The binder, an antibody Fv, covered a mixed surface on the RimJ/RimL family protein N-acetyltransferase of Herbihabitans rhizosphaerae. This surface comprised a helix bearing both aliphatic and charged side chains, valine-rich strands joined by an acidic turn, and a histidine-rich loop. The effect of each edit was inferred from a predicted complex, so structures and outcomes alike were computed, not measured.

Target sequence: MTDGVVTLRRWRAGDADLALRIVLESMDHLRPWMVWAEGYDARAAAEFVATCERNWTSGQTFDYQIVVSDVVVGCASLMRRGDPRGMETGYWLHPAHTGHGYATTAAKALTDEAFRLSTVDSVEIVHEIENHPSEAVPRRLGFTRIGEAKMATPPPVSKDGIGVVWRLERVTAA

Starting design: VH: EVQLQQSGPELVKPGASVKMSCKASGYTNNHYYFNWVKQSHGKSLEWIGRIDFNDGDTFYNQKFKGKATLTVDKSSRTAHMELRSLTSADSALYFCVRSDMIPMKDGAYWGQGTTVTVSS VL: DILLTQSPAILSVSPGERVSFSCRASQSVRNLLHWYQQRTNGSPRLVIKYASKLESGIPSRFSGSGSGTDFTLSINSVESEDIADYYCQQKYNKPSTFGGGTKLEIK

Predicted complex (target, then binder):
């Protein structure tokens, strides 16, 4: 799945060291916002890729590498949540690659993929309420800010664990 | 420390083929590509293509499809490039180049180059 | 293919002067532009990656700037060991391409 330059590539069991190295290079950027980043080590990386394979098989979560010109620049996910007719997309980028539209491109591709499923009526993006820069991607993609919700896994810097929910509805012909 | 050691110079006749090698040492992982770059006598640089060390996946510059063939031997950590149907235009210095899948390790290491001379 | 145009072809400067190398892409390459130094009879050596990131082991007098289509490599105070050819490379789109190079000379 691509836009011609940005490719989304599946995480596989053999990619544990790759996952470890990209997270460690991105640690200072990730730590405030991703609870799983603190203390990330080889065991965490192995657990991540194993979980990616299980979730891919079950259809619960689809985890991708964001790849630009053969370099892994981040991660993107398409996830089922409690609503059987909705999916959520999430992403993060290596700090050297922010500000170049890669997250927007990945999120759009996954949103489009979700809407190819006839059972999916909406896609959501959620970010911690004080993470204002994260508004840019859903805003660019035309998502609507629909409210706030308690985050299941709030970032370490989050005071109240509150996320902003952005939603895009399937557009169907009348 | 990552090092790429390329095979020695080649003097070949027009119409022949040549196969050169690039051996990687100092690597601790398998998540990288061997790239090949041609440097002509006017010092211009042309990217030929790359091969994934781990699974052998290739991408070729269209200009070199049919001219170059890239392979890798994982057990010896050695990449090869074969050039076929050689002409004087193929006389050049050929580099192998590591590109890593990890952003901060990308593009850091070049081999010493292999000179190919196609004599009339 | 993305064309990279480097200018000028030759830069002649005195030791200690600031020098700038230009690379212009025929279409956006975002931040995926790298700069290399190649001394006579040497292999290219990476100097700047991702437009602006200084490669480990490269003196701090080197810097890079730009995004999209216009990129600059700068040397703040040129030294004699900086005599070399300098190339830009884009890795945004395949095939990857290089500029034609700029030769740095010291007068």
């Amino acid at each position: 799945m691509t836009d011609g330059v940005v490719t989304l590539r599946r995480w596989r069991a053999g990619d544990a060291d790759l996952a470890l190295r990209i997270v460690l290079e991105s640690m200072d950027h990730l730590r405030p916002w991703m609870v799983w980043a603190e203390g990330y080590d080889a065991r965490a990386a192995a657990e991540f890729v194993a979980t990616c394979e299980r979730n891919w098989t079950s259809g619960q979560t689809f985890d991708y590498q964001i790849v630009v010109s053969d370099v892994v620049v981040g991660c993107a996910s398409l996830m089922r949540r409690g609503d059987p007719r909705g999916m959520e997309t999430g992403y993060w980028l290596h700090p050297a690659h922010t500000g170049h539209g890669y997250a927007t491109t990945a999120a759009k591709a996954l949103t489009d993929e979700a809407f190819r499923l006839s059972t999916v009526d909406s896609v959501e993006i959620v970010h911690e309420i004080e993470n204002h820069p994260s508004e840019a991607v859903p805003r660019r993609l035309g998502f609507t800010r629909i409210g706030e919700a308690k985050m299941a896994t709030p970032p370490p810097v989050s005071k109240d664990g509150i996320g902003v929910v952005w939603r895009l509805e399937r557009v169907t012909a009348a | 420390e990552v090092q790429l050691q390329q095979s020695g110079p080649e003097l070949v006749k027009p119409g022949a083929s040549v196969k050169m090698s690039c051996k990687a040492s100092g690597y601790t992982n398998n998540h990288y590509y061997f790239n090949w770059v041609k440097q002509s006598h006017g010092k211009s640089l042309e990217w030929i293509g790359r091969i994934d060390f781990n699974d052998g996946d290739t991408f070729y510059n269209q200009k070199f499809k049919g001219k170059a063939t890239l392979t890798v031997d994982k057990s010896s950590r050695t990449a090869h490039m074969e050039l076929r149907s050689l002409t004087s235009a193929d006389s050049a210095l050929y580099f192998c180049v590591r590109s890593d899948m990890i952003p901060m390790k990308d593009g850091a290491y070049w081999g010493q180059g292999t000179t190919v001379t196609v004599s009339s | 293919d993305i064309l990279l145009t480097q200018s000028p072809a030759i830069l002649s400067v005195s030791p200690g002067e600031r020098v700038s190398f230009s690379c212009r892409a025929s279409q956006s390459v975002r931040n995926l532009l790298h700069w290399y130094q190649q001394r006579t009879n040497g292999s290219p050596r990476l100097v700047i990656k991702y437009a602006s990131k200084l490669e480990s082991g490269i003196p701090s007098r080197f810097s890079g700037s730009g995004s999209g289509t216009d990129f600059t490599l700068s040397i703040n105070s040129v030294e004699s060991e900086d005599i070399a050819d300098y190339y830009c490379q884009q890795k945004y789109n395949k095939p990857s391409t290089f500029g034609g190079g700029t030769k740095l000379e010291i007068k």

Binder residues carry the prefix H: or L: for the heavy or light chain, and target residues carry none. Numbering is sequential along each chain rather than by an antibody scheme.

In the starting model, CDR-H3 lay across the helix at L18, R21, I22 and E25 and reached the strand at V71 and V72. CDR-L1 and CDR-L2 met the loop around H97, while basic residues from both chains paired with D70 in the turn. Each variant was made from, and compared with, the incumbent, meaning the best design up to that point.

## Variant 1: L:N31K

The edit L:N31K replaced a CDR-L1 asparagine that hydrogen-bonded to H97, Y102 and the backbone of A96 and rested against H100. When it was modeled, the complex with the target was destabilized. The lysine kept only the contact with H100, and the salt bridge between H:D100 and R21 also disappeared. A short amide can both donate and accept hydrogen bonds, and the longer lysine, a donor only, probably could not fit the same polar network.

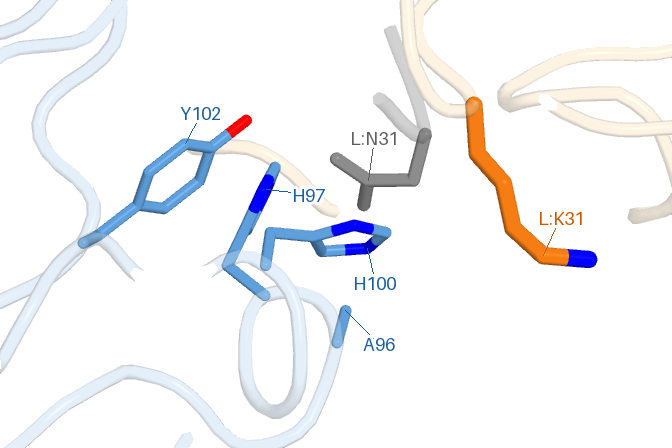
L:N31K beside A96, H97, H100 and Y102, with the old side chain in gray, the new one in orange and the target's residues in blue. In every panel, a dashed line is a polar contact in that particular model; a bond that most other predictions lack is treated as absent in the text.

## Variant 2: L:K94N

In CDR-L3, L:K94N removed a lysine that formed a salt bridge with D70. Carrying this edit, the binder was predicted to attach about as firmly as before, and the incumbent was retained. The asparagine made no lasting contact with the target. This salt bridge therefore seemed dispensable, perhaps because H:R50 still paired with D70.

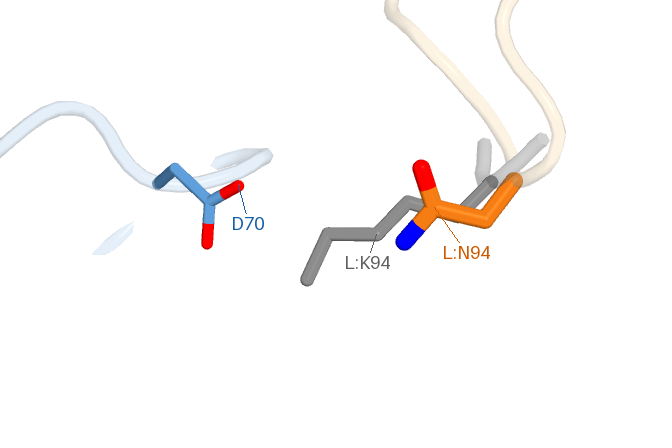
L:K94N shown with the target's D70.

## Variant 3: H:R50Q

H:R50Q altered the other salt-bridge partner of D70, an arginine in CDR-H2. The edit left the design a roughly equal binder in the prediction and was not kept. Glutamine hydrogen-bonded to D70, although H:N29 and H:D100 lost their bonds to R21 and H:M101 came away from L18. A neutral hydrogen-bond donor could apparently stand in for the charge.

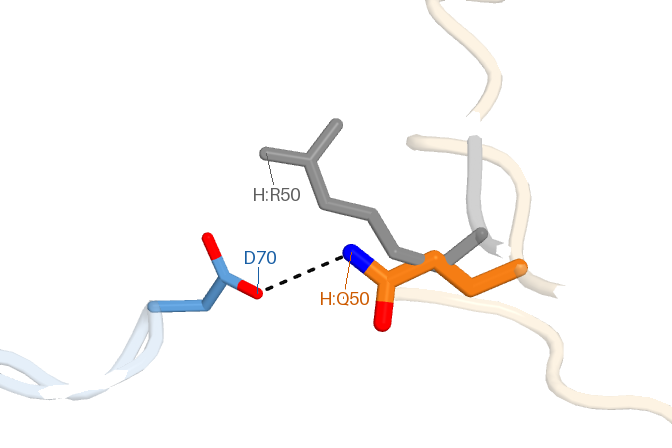
H:R50Q shown with the target's D70.

## Variant 4: H:R50V

H:R50V exchanged the same arginine, still paired with D70 in the incumbent, for a small aliphatic residue. When this edit was modeled, the complex was destabilized. No reliable binding arrangement emerged, so the new contacts could not be described. Given that glutamine had been tolerated, the position probably needed a side chain long and polar enough to reach D70.

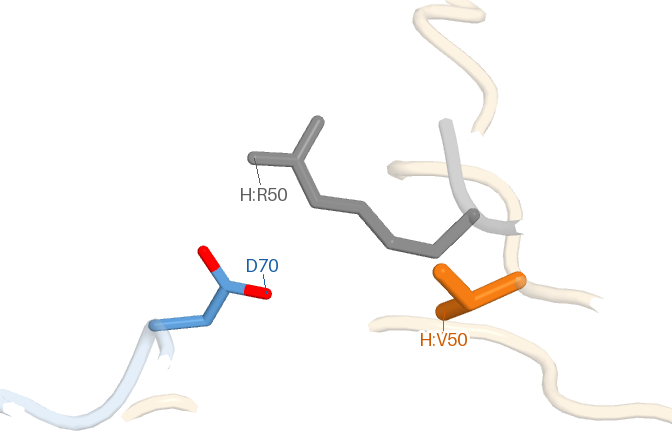
H:R50V shown with the target's D70.

## Variant 5: H:P103R

The CDR-H3 proline replaced in H:P103R sat against V71, H94 and H97. With arginine there, the binder was expected to hold the target with much the same firmness, and the proline stayed. The arginine gave up that packing and only grazed E25, while H:R98 no longer lay close to the like-charged R21. Better electrostatics may have offset the lost packing, but the contacts did not settle the matter.

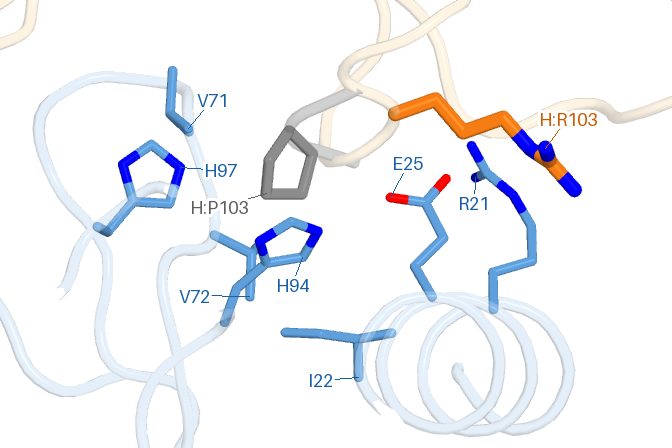
H:P103R among the target's R21, I22, E25, V71, V72, H94 and H97.

## Variant 6: H:I102Y

H:I102Y placed an aromatic ring where a CDR-H3 isoleucine lay along the helix, touching L18, R21, I22 and E25. The edit left predicted binding essentially as it was and was not adopted. Tyrosine touched only L18 and R21, and the bonds from H:N29 and H:D100 to R21 were lost. The exact fit of isoleucine to the helix thus appeared unnecessary.

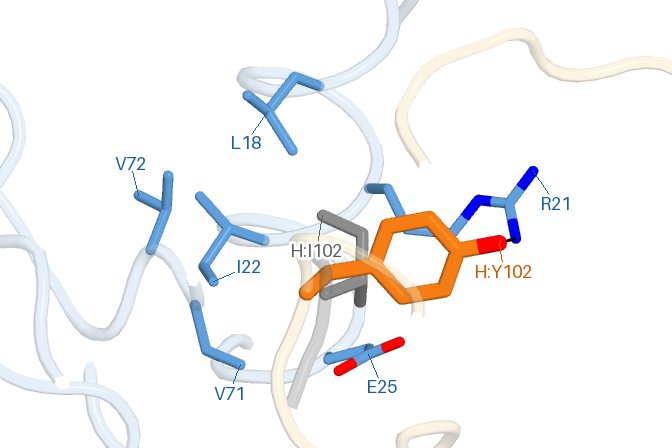
H:I102Y with the target's L18, R21, I22, E25, V71 and V72.

## Variant 7: L:Y92V

L:Y92V shortened a CDR-L3 side chain that leaned on V5 and V68. In the model, the stability of the complex was largely unaffected, so the incumbent stood. Valine still reached V5 but no longer V68, which suggested that a modest nonpolar contact sufficed here.

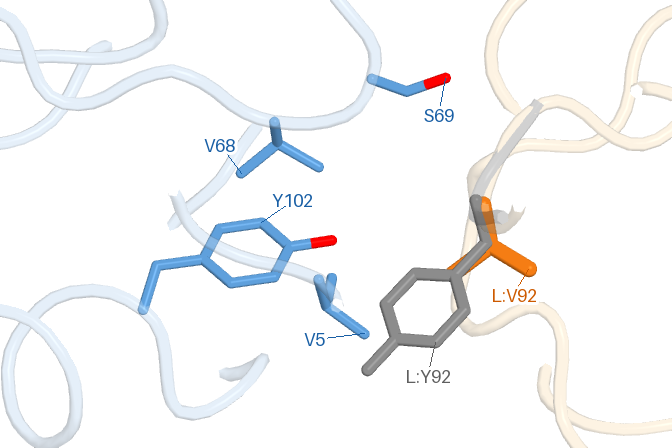
L:Y92V near the target's V5, V68, S69 and Y102.

## Variant 8: H:I102D

H:I102D put a negative charge in place of the isoleucine that contacted L18, R21, I22 and E25. Carrying the aspartate, the binder was predicted to attach with about equal firmness, and the isoleucine was retained. The new side chain lay against R21 and formed a salt bridge with it, but also sat near the acidic E25. The attraction was plausibly cancelled by that repulsion and by the loss of hydrophobic contact.

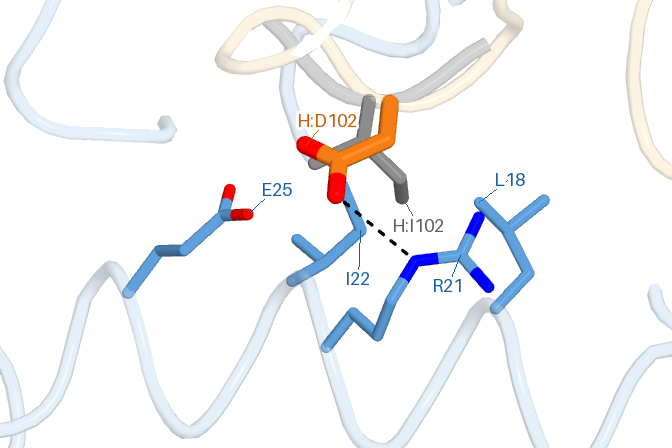
H:I102D facing the target's L18, R21, I22 and E25.

## Variant 9: H:M101I

H:M101I changed a CDR-H3 methionine whose side chain touched L18 and whose backbone hydrogen-bonded to that of V72. The result was computed to be about as good a binder as the incumbent, which it did not replace. Isoleucine preserved the backbone bond and settled against V72 instead of L18, while H:N29 lost its bond to R21. One hydrophobic contact seemed to have been traded for another of similar value.

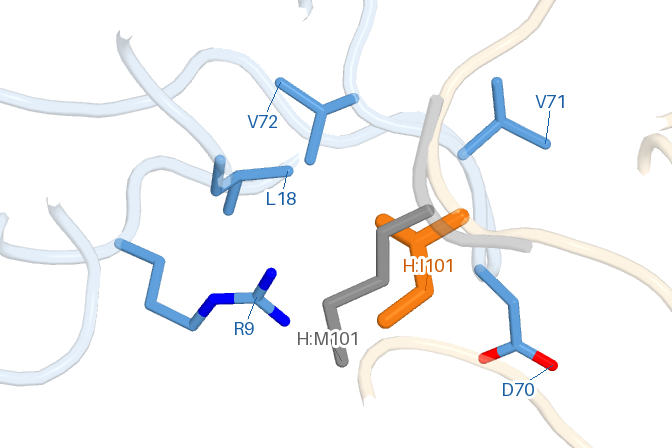
H:M101I with the target's R9, L18, D70, V71 and V72.

## Variant 10: H:M104R

Further along CDR-H3, H:M104R replaced a methionine that rested on E25 and H94 and hydrogen-bonded to E25 through its backbone. When the edit was modeled, the complex was stabilized, and this variant became the incumbent.

The arginine retained only the packing against E25. Elsewhere, hydrogen bonds formed from H:Y33 to D70 and from the backbone of L:Y92 to S69, while R21 lost both its bonds to H:N29 and H:D100 and its unfavorable proximity to H:R98. A positive charge may have suited the neighborhood of E25, but no salt bridge was seen, and the gain could also have come from the wider rearrangement.

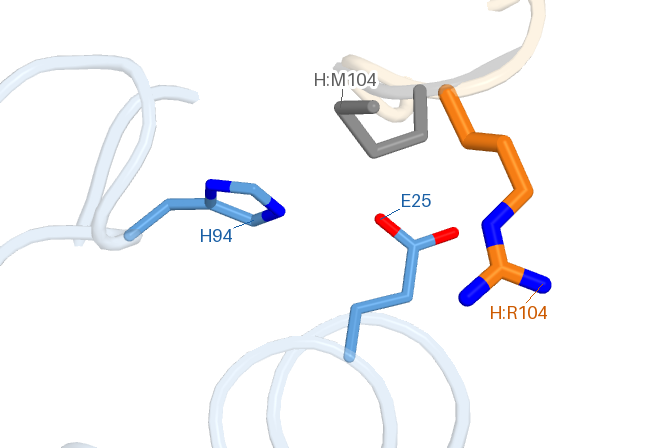
H:M104R beside the target's E25 and H94.

## Variant 11: H:I102W

In the new incumbent, the isoleucine replaced by H:I102W touched L18, R21 and E25. Carrying tryptophan, the binder was predicted to attach far less firmly. The ring met the same helix residues, but H:Y33 lost its hydrogen bond to D70, H:R50 its packing against D70, and L:Y92 its contact with V68. Since tyrosine and aspartate had been tolerated, albeit in the earlier background, the larger indole may have exceeded the available room and shifted the binder away from the turn.

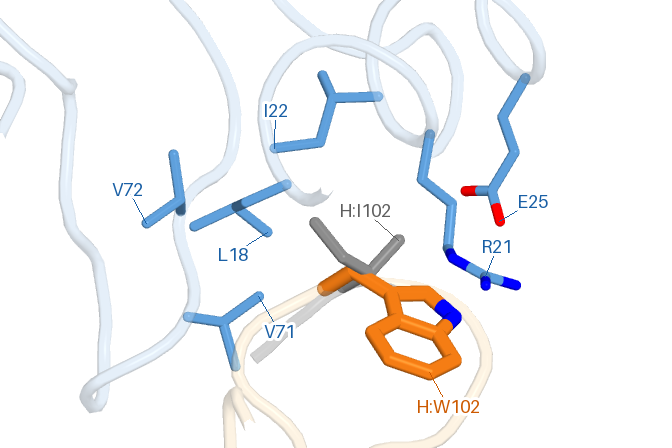
H:I102W with the target's L18, R21, I22, E25, V71 and V72.

## Variant 12: L:E55L

L:E55L removed a negative charge from CDR-L2, at a position with no persistent contact with the target. The edit left the design a stronger predicted binder and was carried forward with H:M104R.

The leucine did not engage the target either. However, H:D55 gained a salt bridge with R12, H:P103 reached I22, and H:Y33 moved its hydrogen bond from D70 to R9, while packing was lost between H:R50 and D70 and between L:R30 and H100. The effect was presumably indirect, through overall charge or the positioning of nearby loops, as no local contact explained it.

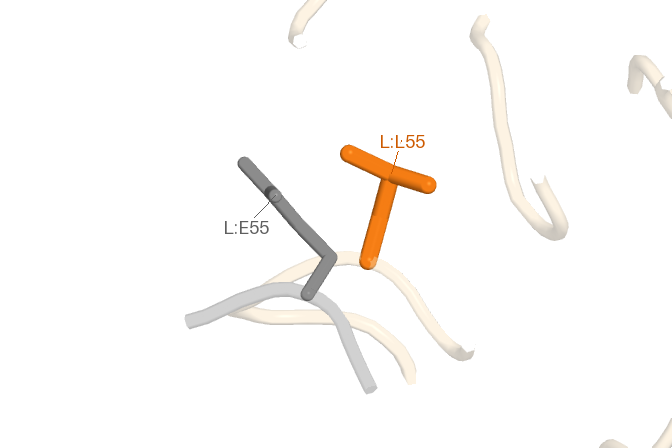
L:E55L, with no target residue near enough to be drawn.

## Variant 13: H:R104K, L:R30I and L:L32I

This variant combined H:R104K in CDR-H3 with L:R30I and L:L32I in CDR-L1. In the incumbent, H:R104 lay against E25 and had regained the backbone hydrogen bond to it, L:R30 hydrogen-bonded to the backbone of H100, and L:L32 touched V68. When the edits were modeled together, the complex was stabilized, and all three passed into the incumbent.

H:K104 kept the same contacts with E25. L:I30 exchanged the hydrogen bond for packing against H100 and Y102, whereas L:I32 only brushed V5, V68, S69 and Y102. A nonpolar side chain against the histidine and tyrosine rings was a plausible source of the gain, but no edit was tested alone, so none could be credited.

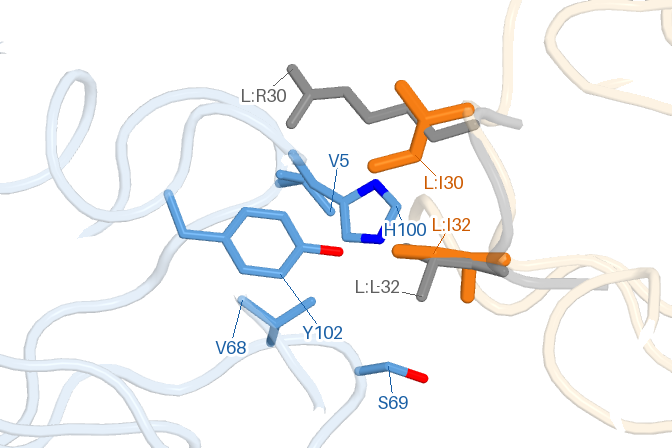
L:R30I and L:L32I with the target's V5, V68, S69, H100 and Y102.

## Variant 14: H:P103I

H:P103I replaced the proline that by then sat against I22, V71, H94 and H97. With this edit, the binder was expected to attach less firmly, and the incumbent was kept. Isoleucine preserved those contacts and added V72 and V73, although H:H31 lost a hydrogen bond to the backbone of L18. Broader contact thus did not ensure a better prediction. Because flexible arginine had been tolerated in an earlier background, the cost may have come from fitting a β-branched side chain into this space, more than from losing proline itself.

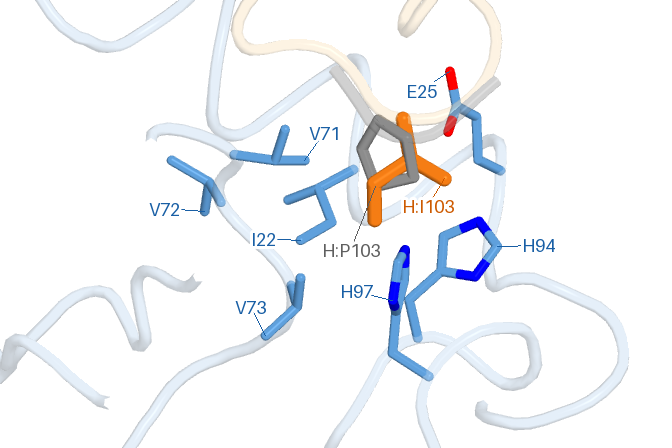
H:P103I among the target's I22, E25, V71, V72, V73, H94 and H97.

## Variant 15: H:D55L

In CDR-H2, H:D55L replaced the aspartate that formed a salt bridge with R12. The edit left the design a weaker binder in the prediction and was discarded. Leucine made only glancing contact with R12. As the two side chains are broadly similar in shape, the lost charge pairing was the likely cause.

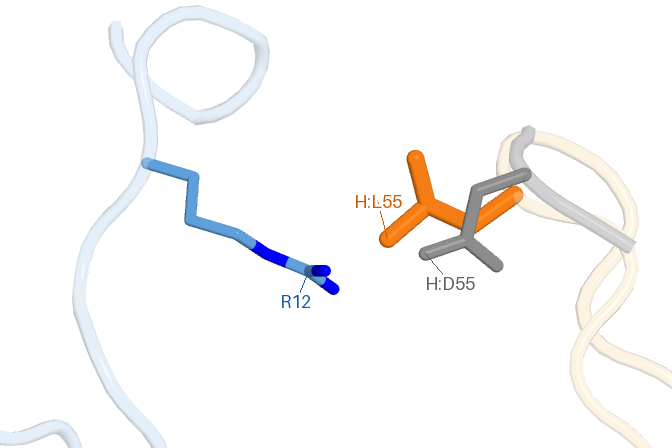
H:D55L beside the target's R12.

## The resulting design and the target's preferences

The best design overall was variant 13, which differed from the start by H:M104K, L:R30I, L:L32I and L:E55L. It was predicted to bind far better than the starting design, and its interface was modeled with confidence.

Final design: VH: EVQLQQSGPELVKPGASVKMSCKASGYTNNHYYFNWVKQSHGKSLEWIGRIDFNDGDTFYNQKFKGKATLTVDKSSRTAHMELRSLTSADSALYFCVRSDMIPKKDGAYWGQGTTVTVSS VL: DILLTQSPAILSVSPGERVSFSCRASQSVINILHWYQQRTNGSPRLVIKYASKLLSGIPSRFSGSGSGTDFTLSINSVESEDIADYYCQQKYNKPSTFGGGTKLEIK

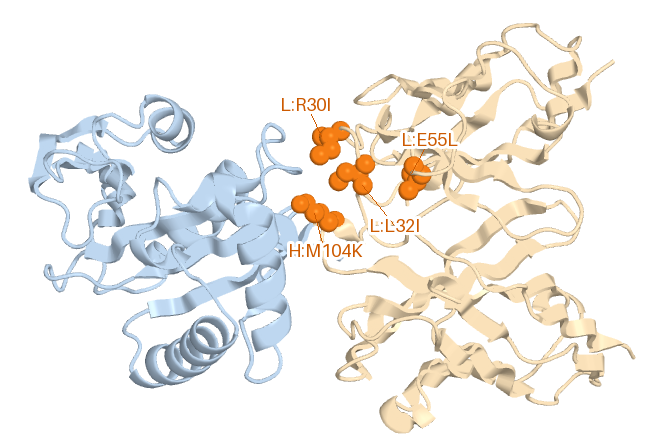
The whole final complex, with the target in pale blue, the binder in pale orange and the side chains that differ from the start as orange spheres.

The predictions favored an interface centered on CDR-H3, with H:M101, H:I102 and H:P103 covering the nonpolar surface of L18, I22 and V71, and the backbone of H:M101 pairing with V72. These positions accepted some substitutions, but none brought a gain. Beside E25, a basic residue at H:104 was preferred to methionine. In CDR-H2, the predictions favored a long hydrogen-bond donor at H:50 for D70, whether arginine or glutamine, and an acidic residue at H:55 for R12.

On the light chain, they favored a compact amide at L:31 against the histidine-rich loop, where it finally bonded to H100, and leucine over glutamate at the noncontacting L:55. The isoleucines at L:30 and L:32 were supported only as part of a combination, while L:Y92 and L:K94 could be shortened at little predicted cost. The choices to avoid, on this computed evidence, were lysine at L:31, aliphatic replacements for H:R50 or H:D55, isoleucine at H:103 and, above all, tryptophan at H:102.